# A minibinder on the helical face of YhcF

The surface this binder covers is mostly helical, a patch of leucine, isoleucine and proline side chains with glutamines and charged residues alongside. It belongs to YhcF, a GntR-family DNA-binding transcriptional regulator from Micrococcales.

The target sequence, which may be one domain of the protein: MGALGLPSEQIAGQLRARILSGGIAAGERVPPVRQLARDLGVATGTVQKAYKQLESEGLLVSRAGGGTRVSAAITAPPVEVLKAARSLAELASGRGLSLDEALAAVRASWPAD

The starting 82-residue minibinder: SAVEMIRSLGRAAADLDPNDPSQIFNMDFAADLLDGLFGQYAREVSLEASREILGEVATNSYLRPPAEKLLRYVEARHRRRQ

A model of the two together, with the target as the first chain:
Amino acid sequence: MGALGLPSEQIAGQLRARILSGGIAAGERVPPVRQLARDLGVATGTVQKAYKQLESEGLLVSRAGGGTRVSAAITAPPVEVLKAARSLAELASGRGLSLDEALAAVRASWPAD
Amino acid sequence: SAVEMIRSLGRAAADLDPNDPSQIFNMDFAADLLDGLFGQYAREVSLEASREILGEVATNSYLRPPAEKLLRYVEARHRRRQ
């Protein structure tokens, strides 16, 4: 792994997380491949591979001559729910909880019918 | 190497323009990538290298708060290992 060897999986994973959490809304444009590659200091092929992976997963769609966008079929939780989730994640991680421990706390707190 | 990959990303992030609205998404994305990489490669990146890399990221005024927060996390983690 060298300076230009950032794995495409790292880029894809971070984009996937943002898409699924609503950090990039359905139909919203993601950065052009060349701009993201330049800004991250990685080869354009690395970013291109990440975008193609997300397309194969149904999370991104591309248009000829146009940009790449988050699939319109993606449903994100309401903004209020996402905001609360971010606050919880920040608090839990700051207290040293793992993701699983934070999820267990949510599950335990979930209201009965 | 893991440390050289992270250093390269840190340098690229630091070079972004904190006053250019069109780069905000990519600066935030770089910060998220750095956070994940410092977690994933915790055993492979020394405290000295972490201070050097995150110190450079912090020269970018937009990235300074997340870089300083991540460095405090890294320092606390290192202290617990001693």

The binder lays its second helix across the target helices bearing Q10 to R18 and L36 to L40, while its first helix meets target L40 and the target's N-terminal loop. Each step mutates the reference, meaning the best design so far, and is compared with it. All the complexes are modeled and all the binding outcomes predicted from them, with nothing measured.

## Step 1: S1F and S8Y

With S1F and S8Y introduced, predicted affinity falls sharply. Binder position 1 has no steady contact as either residue. S8, in helix 1, hydrogen-bonds to the backbone of target A3, whereas tyrosine lies against target M1 and G41. In helix 2, F29 also loses target R18 and L33 loses target L40. The bulky ring may disturb how the binder sits, though S1F could contribute.

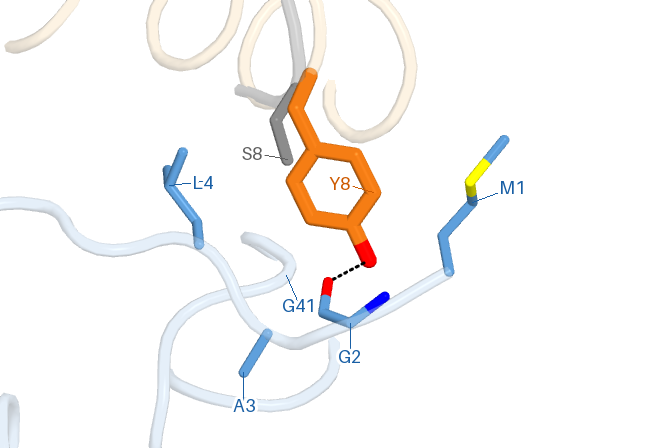
S8Y, with the old side chain in gray, the new one in orange, and target residues including M1, A3 and G41 in blue. These views use one predicted model apiece and draw its polar contacts as dashes; only those that persist from model to model count as bonds in the text.

## Step 2: F25L

If the binder takes on F25L, its engagement with the target is predicted to be badly impaired. F25, in helix 2, rests on target I24 and P31, but leucine reaches only P31. Binder F29 also leaves target R18, and binder K69 loses its salt bridge to target E90. Hydrophobicity alone seems insufficient here, and the reach and flat face of the ring probably matter.

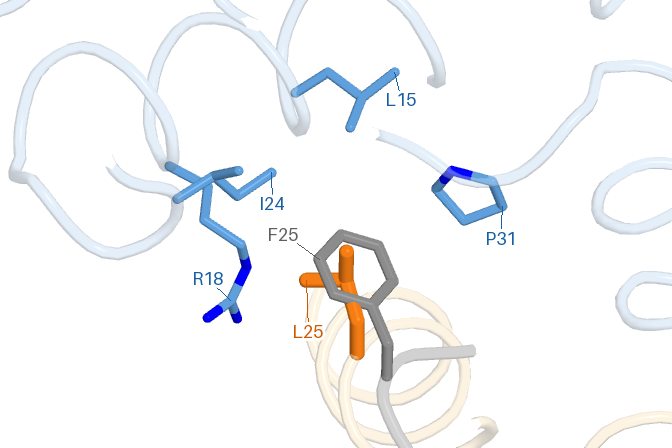
F25L beside target L15, R18, I24 and P31.

## Step 3: S8T and F29T

The S8T, F29T variant is a weaker predicted binder than the reference. From the middle of helix 2, F29 covers target I11, Q14, L15, R18, L36 and L40. Threonine offers only a hydrogen bond to R18, while binder T8 lets go of target A3. Binder F25 picks up target L15 and V30, apparently too little compensation. Uncovering the hydrophobic patch is a likely cost, but the two mutations are not separated.

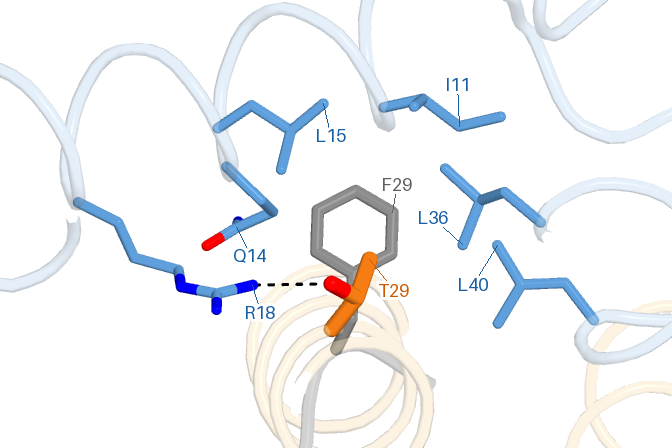
F29T among target I11, Q14, L15, R18, L36 and L40.

## Step 4: L16D and N26V

Once L16D and N26V are introduced, the modeled interaction weakens drastically, and the binder can no longer be placed with confidence. In the reference, binder loop residue L16 leans on target D39, and binder N26 hydrogen-bonds to that aspartate while touching target P31 and L36. The pair would bring a negative charge near a carboxylate and remove its hydrogen-bond donor, and either could hurt.

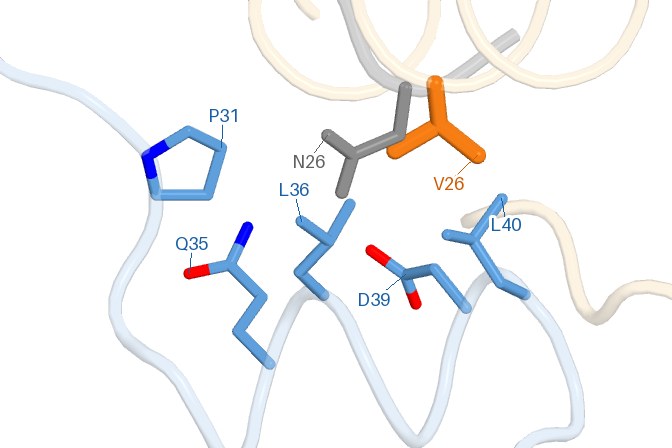
N26V near target P31, Q35, L36, D39 and L40.

## Step 5: F29L and G39D

With F29L and G39D, the binder is expected to bind more avidly, and this variant becomes the reference. Leucine covers less than phenylalanine but stays hydrophobic and keeps target Q14, R18 and L36. Binder position 39, further along helix 2, has no steady contact before or after.

Around them, binder D28 gains a salt bridge to target R18, F25 gains target L15, and S8 moves its hydrogen bond from target A3 to the backbone of target G41. The bridge from binder K69 to target E90 is lost. A smaller residue at 29 may let its neighbors settle, though neither mutation can claim the gain alone.

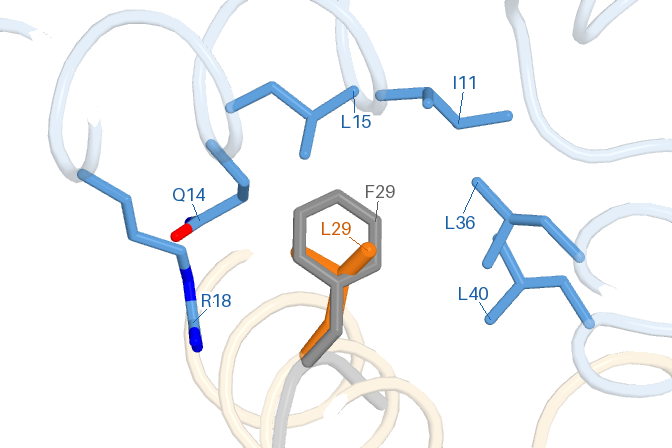
F29L among target I11, Q14, L15, R18, L36 and L40.

## Step 6: E4R

With E4R introduced, computed affinity holds about steady, and the reference stands. E4, early in helix 1, only grazes target L4, and arginine finds no lasting partner. Tolerance of a charge reversal fits a position at the edge of the interface.

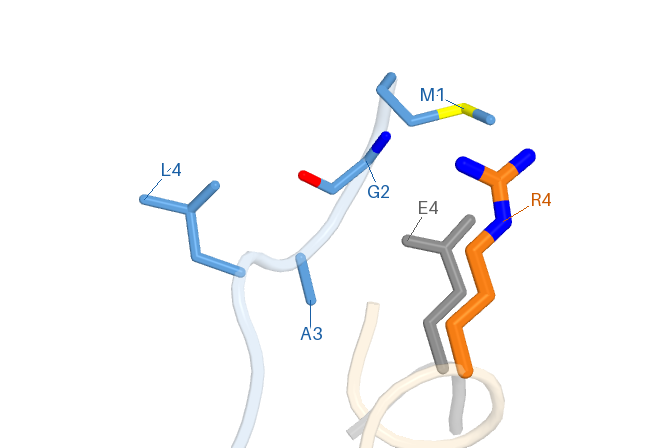
E4R beside target M1, G2, A3 and L4.

## Step 7: D28Y and A30W

If the binder takes on D28Y and A30W, its predicted engagement is severely impaired, with no reliable bound arrangement. Binder D28 holds target R18 through a salt bridge and a backbone hydrogen bond, and tyrosine cannot supply the charge. Binder A30 just brushes target L40, where tryptophan may not fit. Lost charge pairing and crowding are both plausible causes.

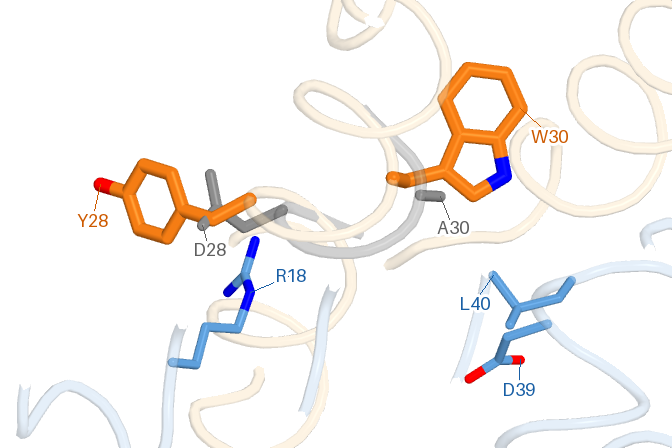
D28Y and A30W laid onto the earlier pose, with target R18, D39 and L40.

## Step 8: N26S and G55A

The N26S, G55A variant is little different from the reference in predicted binding and is not kept. Serine preserves the hydrogen bond to target D39 but gives up target P31 and L36. Position 55, in helix 3, stays out of contact. Binder S22 and D32 gain backbone hydrogen bonds to target Q35 and Q14, respectively, and F25 reaches target V30. Meanwhile binder S8 loses target G41, and L29 loses target Q14 and R18. The exchanges appear to cancel.

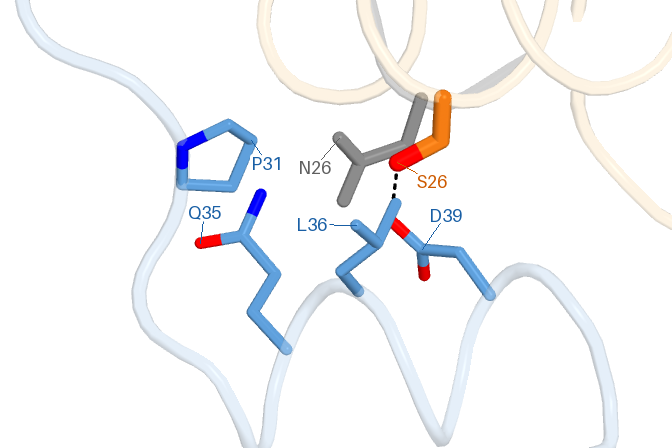
N26S near target P31, Q35, L36 and D39.

## Step 9: M5Q and R7A

Once M5Q and R7A are introduced, the predicted interaction weakens greatly. M5, in helix 1, lies over target G5 and L6, while the more polar glutamine merely skims target P7. Binder position 7 has no steady contact either way. Binder N26 also slips off target P31, and target R18 loses its salt bridge with D28 and its packing with L29. Methionine may anchor this end of the interface, although R7A could act indirectly.

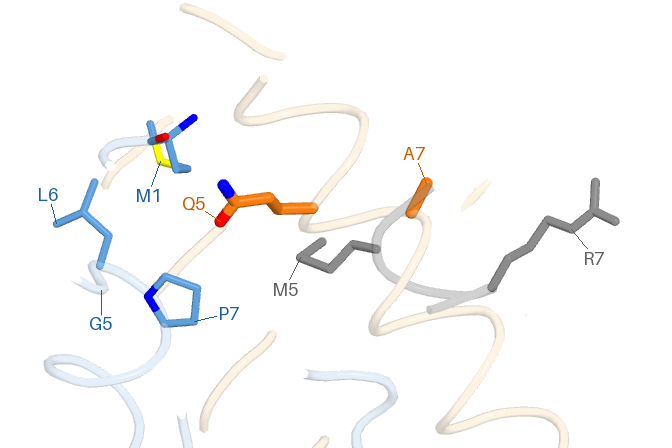
M5Q and R7A with target M1, G5, L6 and P7.

## Step 10: F25A and D28E

With F25A and D28E, the binder is predicted to bind far less avidly, and its position on the target becomes uncertain. F25 in this reference spans target L15, R18, I24 and P31, which a methyl group cannot do. Glutamate at 28 keeps the charge facing target R18 but adds length. Given step 2, the missing ring is the likelier cause.

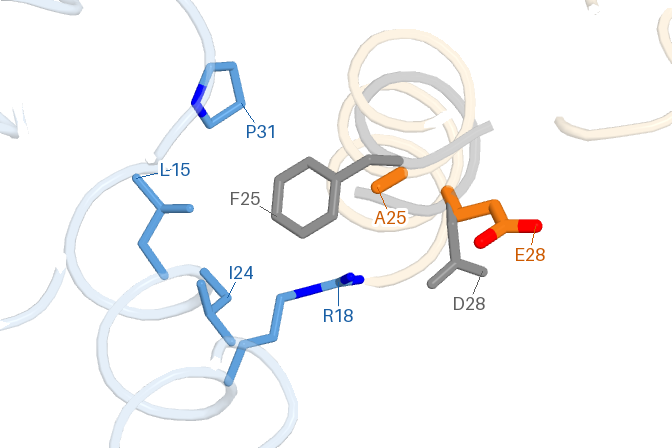
F25A and D28E laid onto the earlier pose, with target L15, R18, I24 and P31.

## Step 11: N26L and L33T

With N26L and L33T introduced, predicted affinity drops steeply and no convincing complex emerges. Leucine is close to asparagine in size but, like valine in step 4, has no side-chain donor for target D39. Binder L33 normally sits among target L6, Q10, I11, Q14 and L40, a space that the short, polar threonine would probably underfill. Either change could undermine the grip of helix 2.

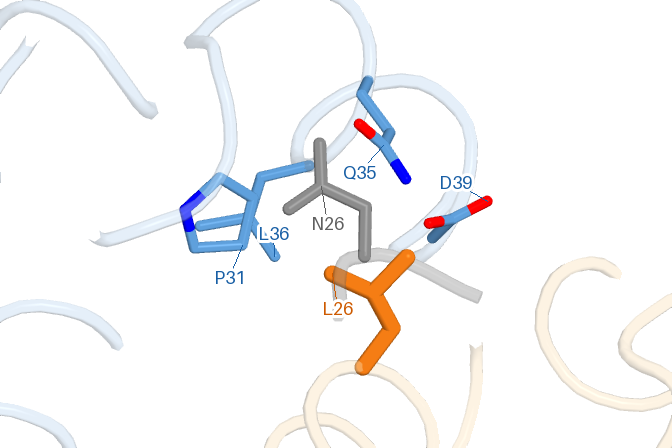
N26L near target P31, Q35, L36 and D39.

## Step 12: L29D and A30K

If the binder takes on L29D and A30K, its engagement is expected to suffer heavily, and the model finds no dependable placement. Binder L29 nestles against target Q14, R18 and L36, with A30 at the fringe of target L40. Aspartate might in principle pair with target R18, but burying charges beside these leucines probably costs more than that would return.

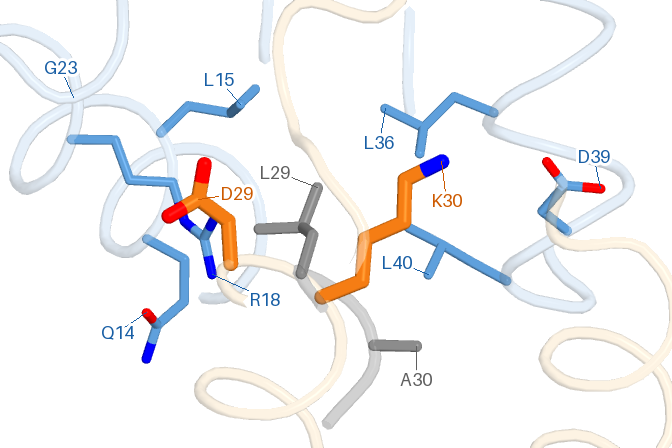
L29D and A30K laid onto the earlier pose, with target residues including Q14, R18, L36 and L40.

## Step 13: L9Y and L33I

The L9Y, L33I variant is computed to be a much weaker binder than the reference. Tyrosine, in helix 1, keeps target L40 and adds target L6. Isoleucine retains target L6, I11 and Q14 but loses Q10 and L40. Binder D32 gains target Q14, while binder S8, N26 and L29 lose target G41, P31 and R18, respectively. Extra bulk at 9 or beta branching at 33 may spoil the fit of the two helices against the target.

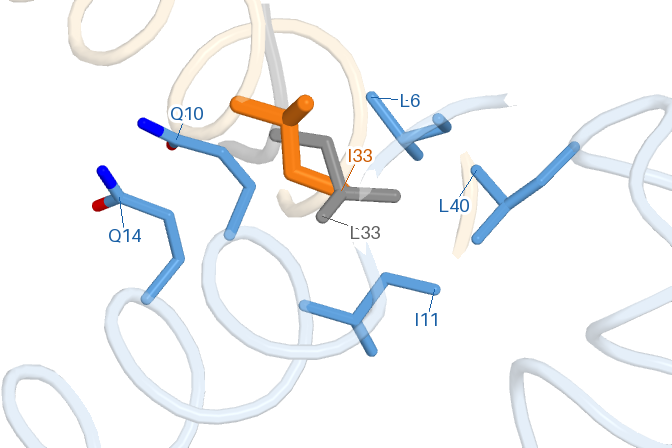
L33I, with the old binder laid onto the new pose, among target L6, Q10, I11, Q14 and L40.

## Step 14: A13H

Once A13H is introduced, the modeled interaction weakens severely, leaving no trustworthy pose. A13, in helix 1, makes only glancing contact with target D39, yet this mutation alone is enough. There is probably no room for an imidazole ring, either against the target or within the binder. Light contact does not mean a position is free to vary.

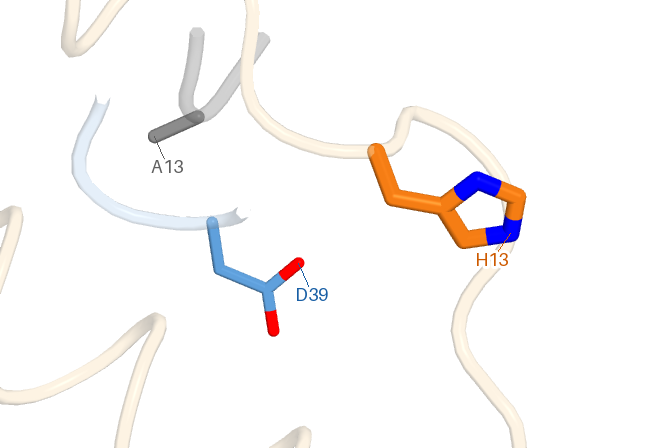
A13H laid onto the earlier pose, beside target D39.

## Step 15: F25Y

With F25Y, the binder is expected to bind much less avidly, and its docking is unresolved. The only addition is a hydroxyl on the ring that meets target L15, R18, I24 and P31. That group may clash or be buried without a partner. Together with the leucine and alanine variants, this suggests a site closely matched to phenylalanine.

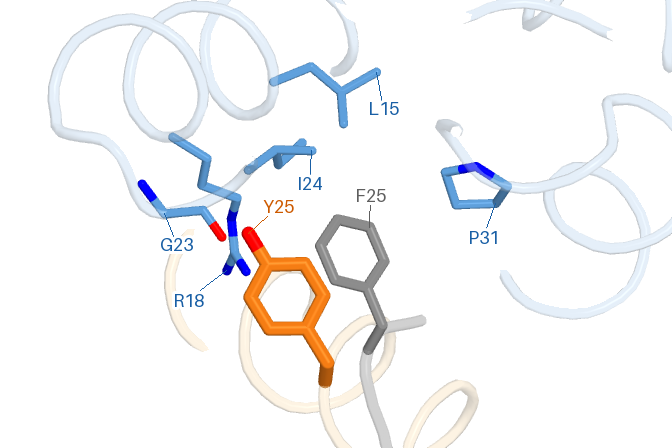
F25Y laid onto the earlier pose, with target L15, R18, G23, I24 and P31.

## Step 16: A12N and N26S

With A12N and N26S introduced, predicted affinity rises, and both pass into the new reference. N12, in helix 1, touches target L40 as alanine did, and S26 keeps the hydrogen bond to target D39 while releasing target P31 and L36. The pose shifts, with the same surrounding gains and losses as in step 8, including the new bonds to target Q35 and Q14. Since N26S was about neutral there alongside G55A, A12N or its pairing with serine may make the difference, but the contacts do not show how.

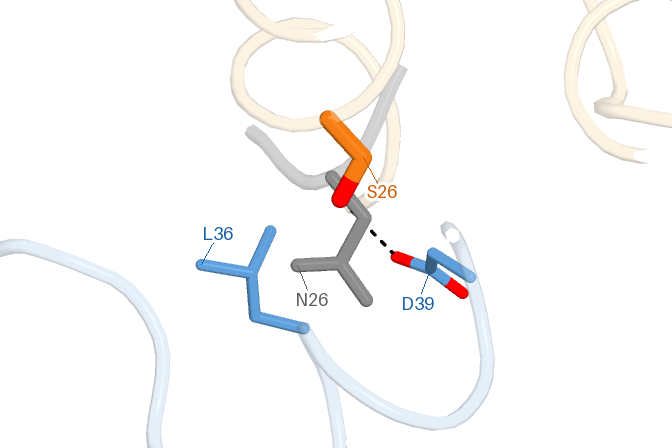
N26S, with the old binder laid onto the new pose, beside target L36 and D39.

## Step 17: D15A

If the binder takes on D15A, its predicted engagement is essentially preserved, and the reference is unchanged. Neither aspartate nor alanine at the end of helix 1 makes steady contact with the target, so this charge appears dispensable.

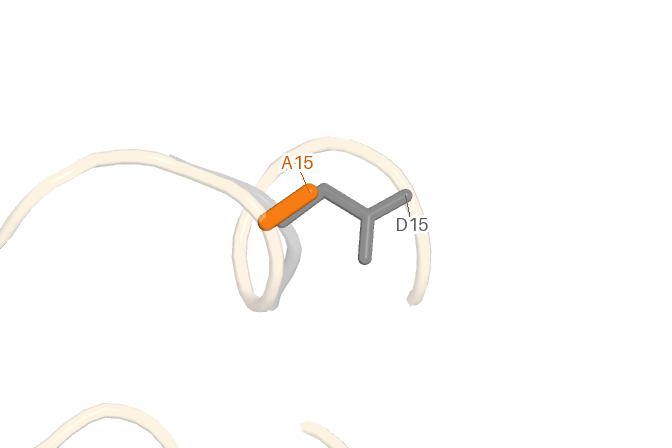
D15A, with no target residue close enough to be drawn.

## Step 18: N12V and D32S

The N12V, D32S variant is a far weaker predicted binder than the reference. Valine still touches target L40, and serine still touches target Q14. What disappears is the salt bridge from binder D32 to target R18 and its backbone hydrogen bond to Q14. Those polar losses offer the readiest explanation, although removing the asparagine may matter too.

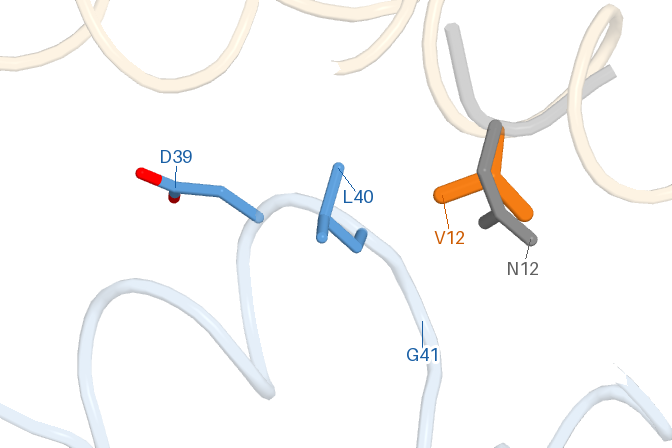
N12V near target D39, L40 and G41.

## Step 19: D35A

Once D35A is introduced, the predicted interaction strengthens, and the mutation is carried forward. Position 35, in helix 2, has no steady target contact as either residue, so the effect seems indirect. Binder D39, acquired in step 5, now rests on target L99 and hydrogen-bonds to its backbone, and Y73 in binder helix 4 bonds to the backbone of target L97. Removing a carboxylate may ease the approach to this second patch, or alanine may stabilize the helix.

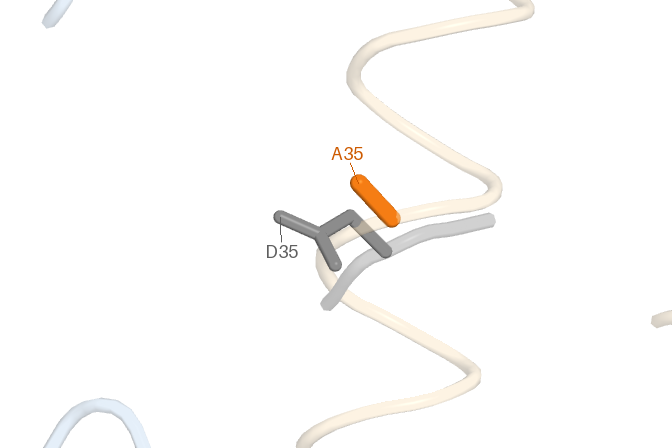
D35A, with no target residue near enough to be shown.

## The final design and what the target favors

The best design is that of step 19. It carries A12N, N26S, F29L, D35A and G39D, and is predicted to bind far better than the start, with a confidently modeled interface.

Its sequence: SAVEMIRSLGRNAADLDPNDPSQIFSMDLAADLLAGLFDQYAREVSLEASREILGEVATNSYLRPPAEKLLRYVEARHRRRQ

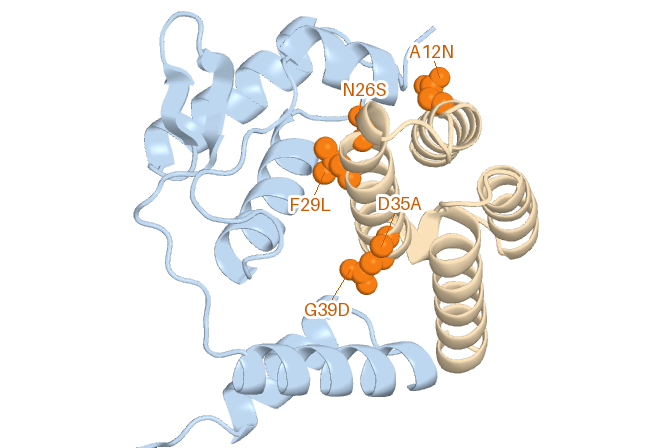
The final complex, with the target in pale blue, the binder in pale orange, and side chains that differ from the start as orange spheres.

The predictions favor a closely fitted hydrophobic face on binder helix 2. That means phenylalanine at 25 against target L15, I24, V30 and P31, leucine at 29 against target L15 and L36, and leucine at 33 among target L6, I11 and L40. On helix 1 they favor methionine at 5 over target G5 and L6, and a small residue at 13.

Around that core they favor matched polar groups: binder D28 and D32 for target R18, serine or asparagine at 26 for target D39, and asparagine at 12, which in the final model bonds to the backbone of target L40. With alanine at 35, binder D39 and the helix 4 residues Y73, R77 and R80 cover a second patch, from target S93 to E101.

Binder positions 4 and 15 tolerate the changes tried. The clearest things to avoid are replacing F25, even with tyrosine, and putting histidine at 13. On the less direct evidence of paired mutations, the predictions also disfavor aliphatic side chains at 26, polar ones at 5 or 29, beta-branched ones at 33, large ones at 8, 9 or 30, and the loss of either acid facing target R18.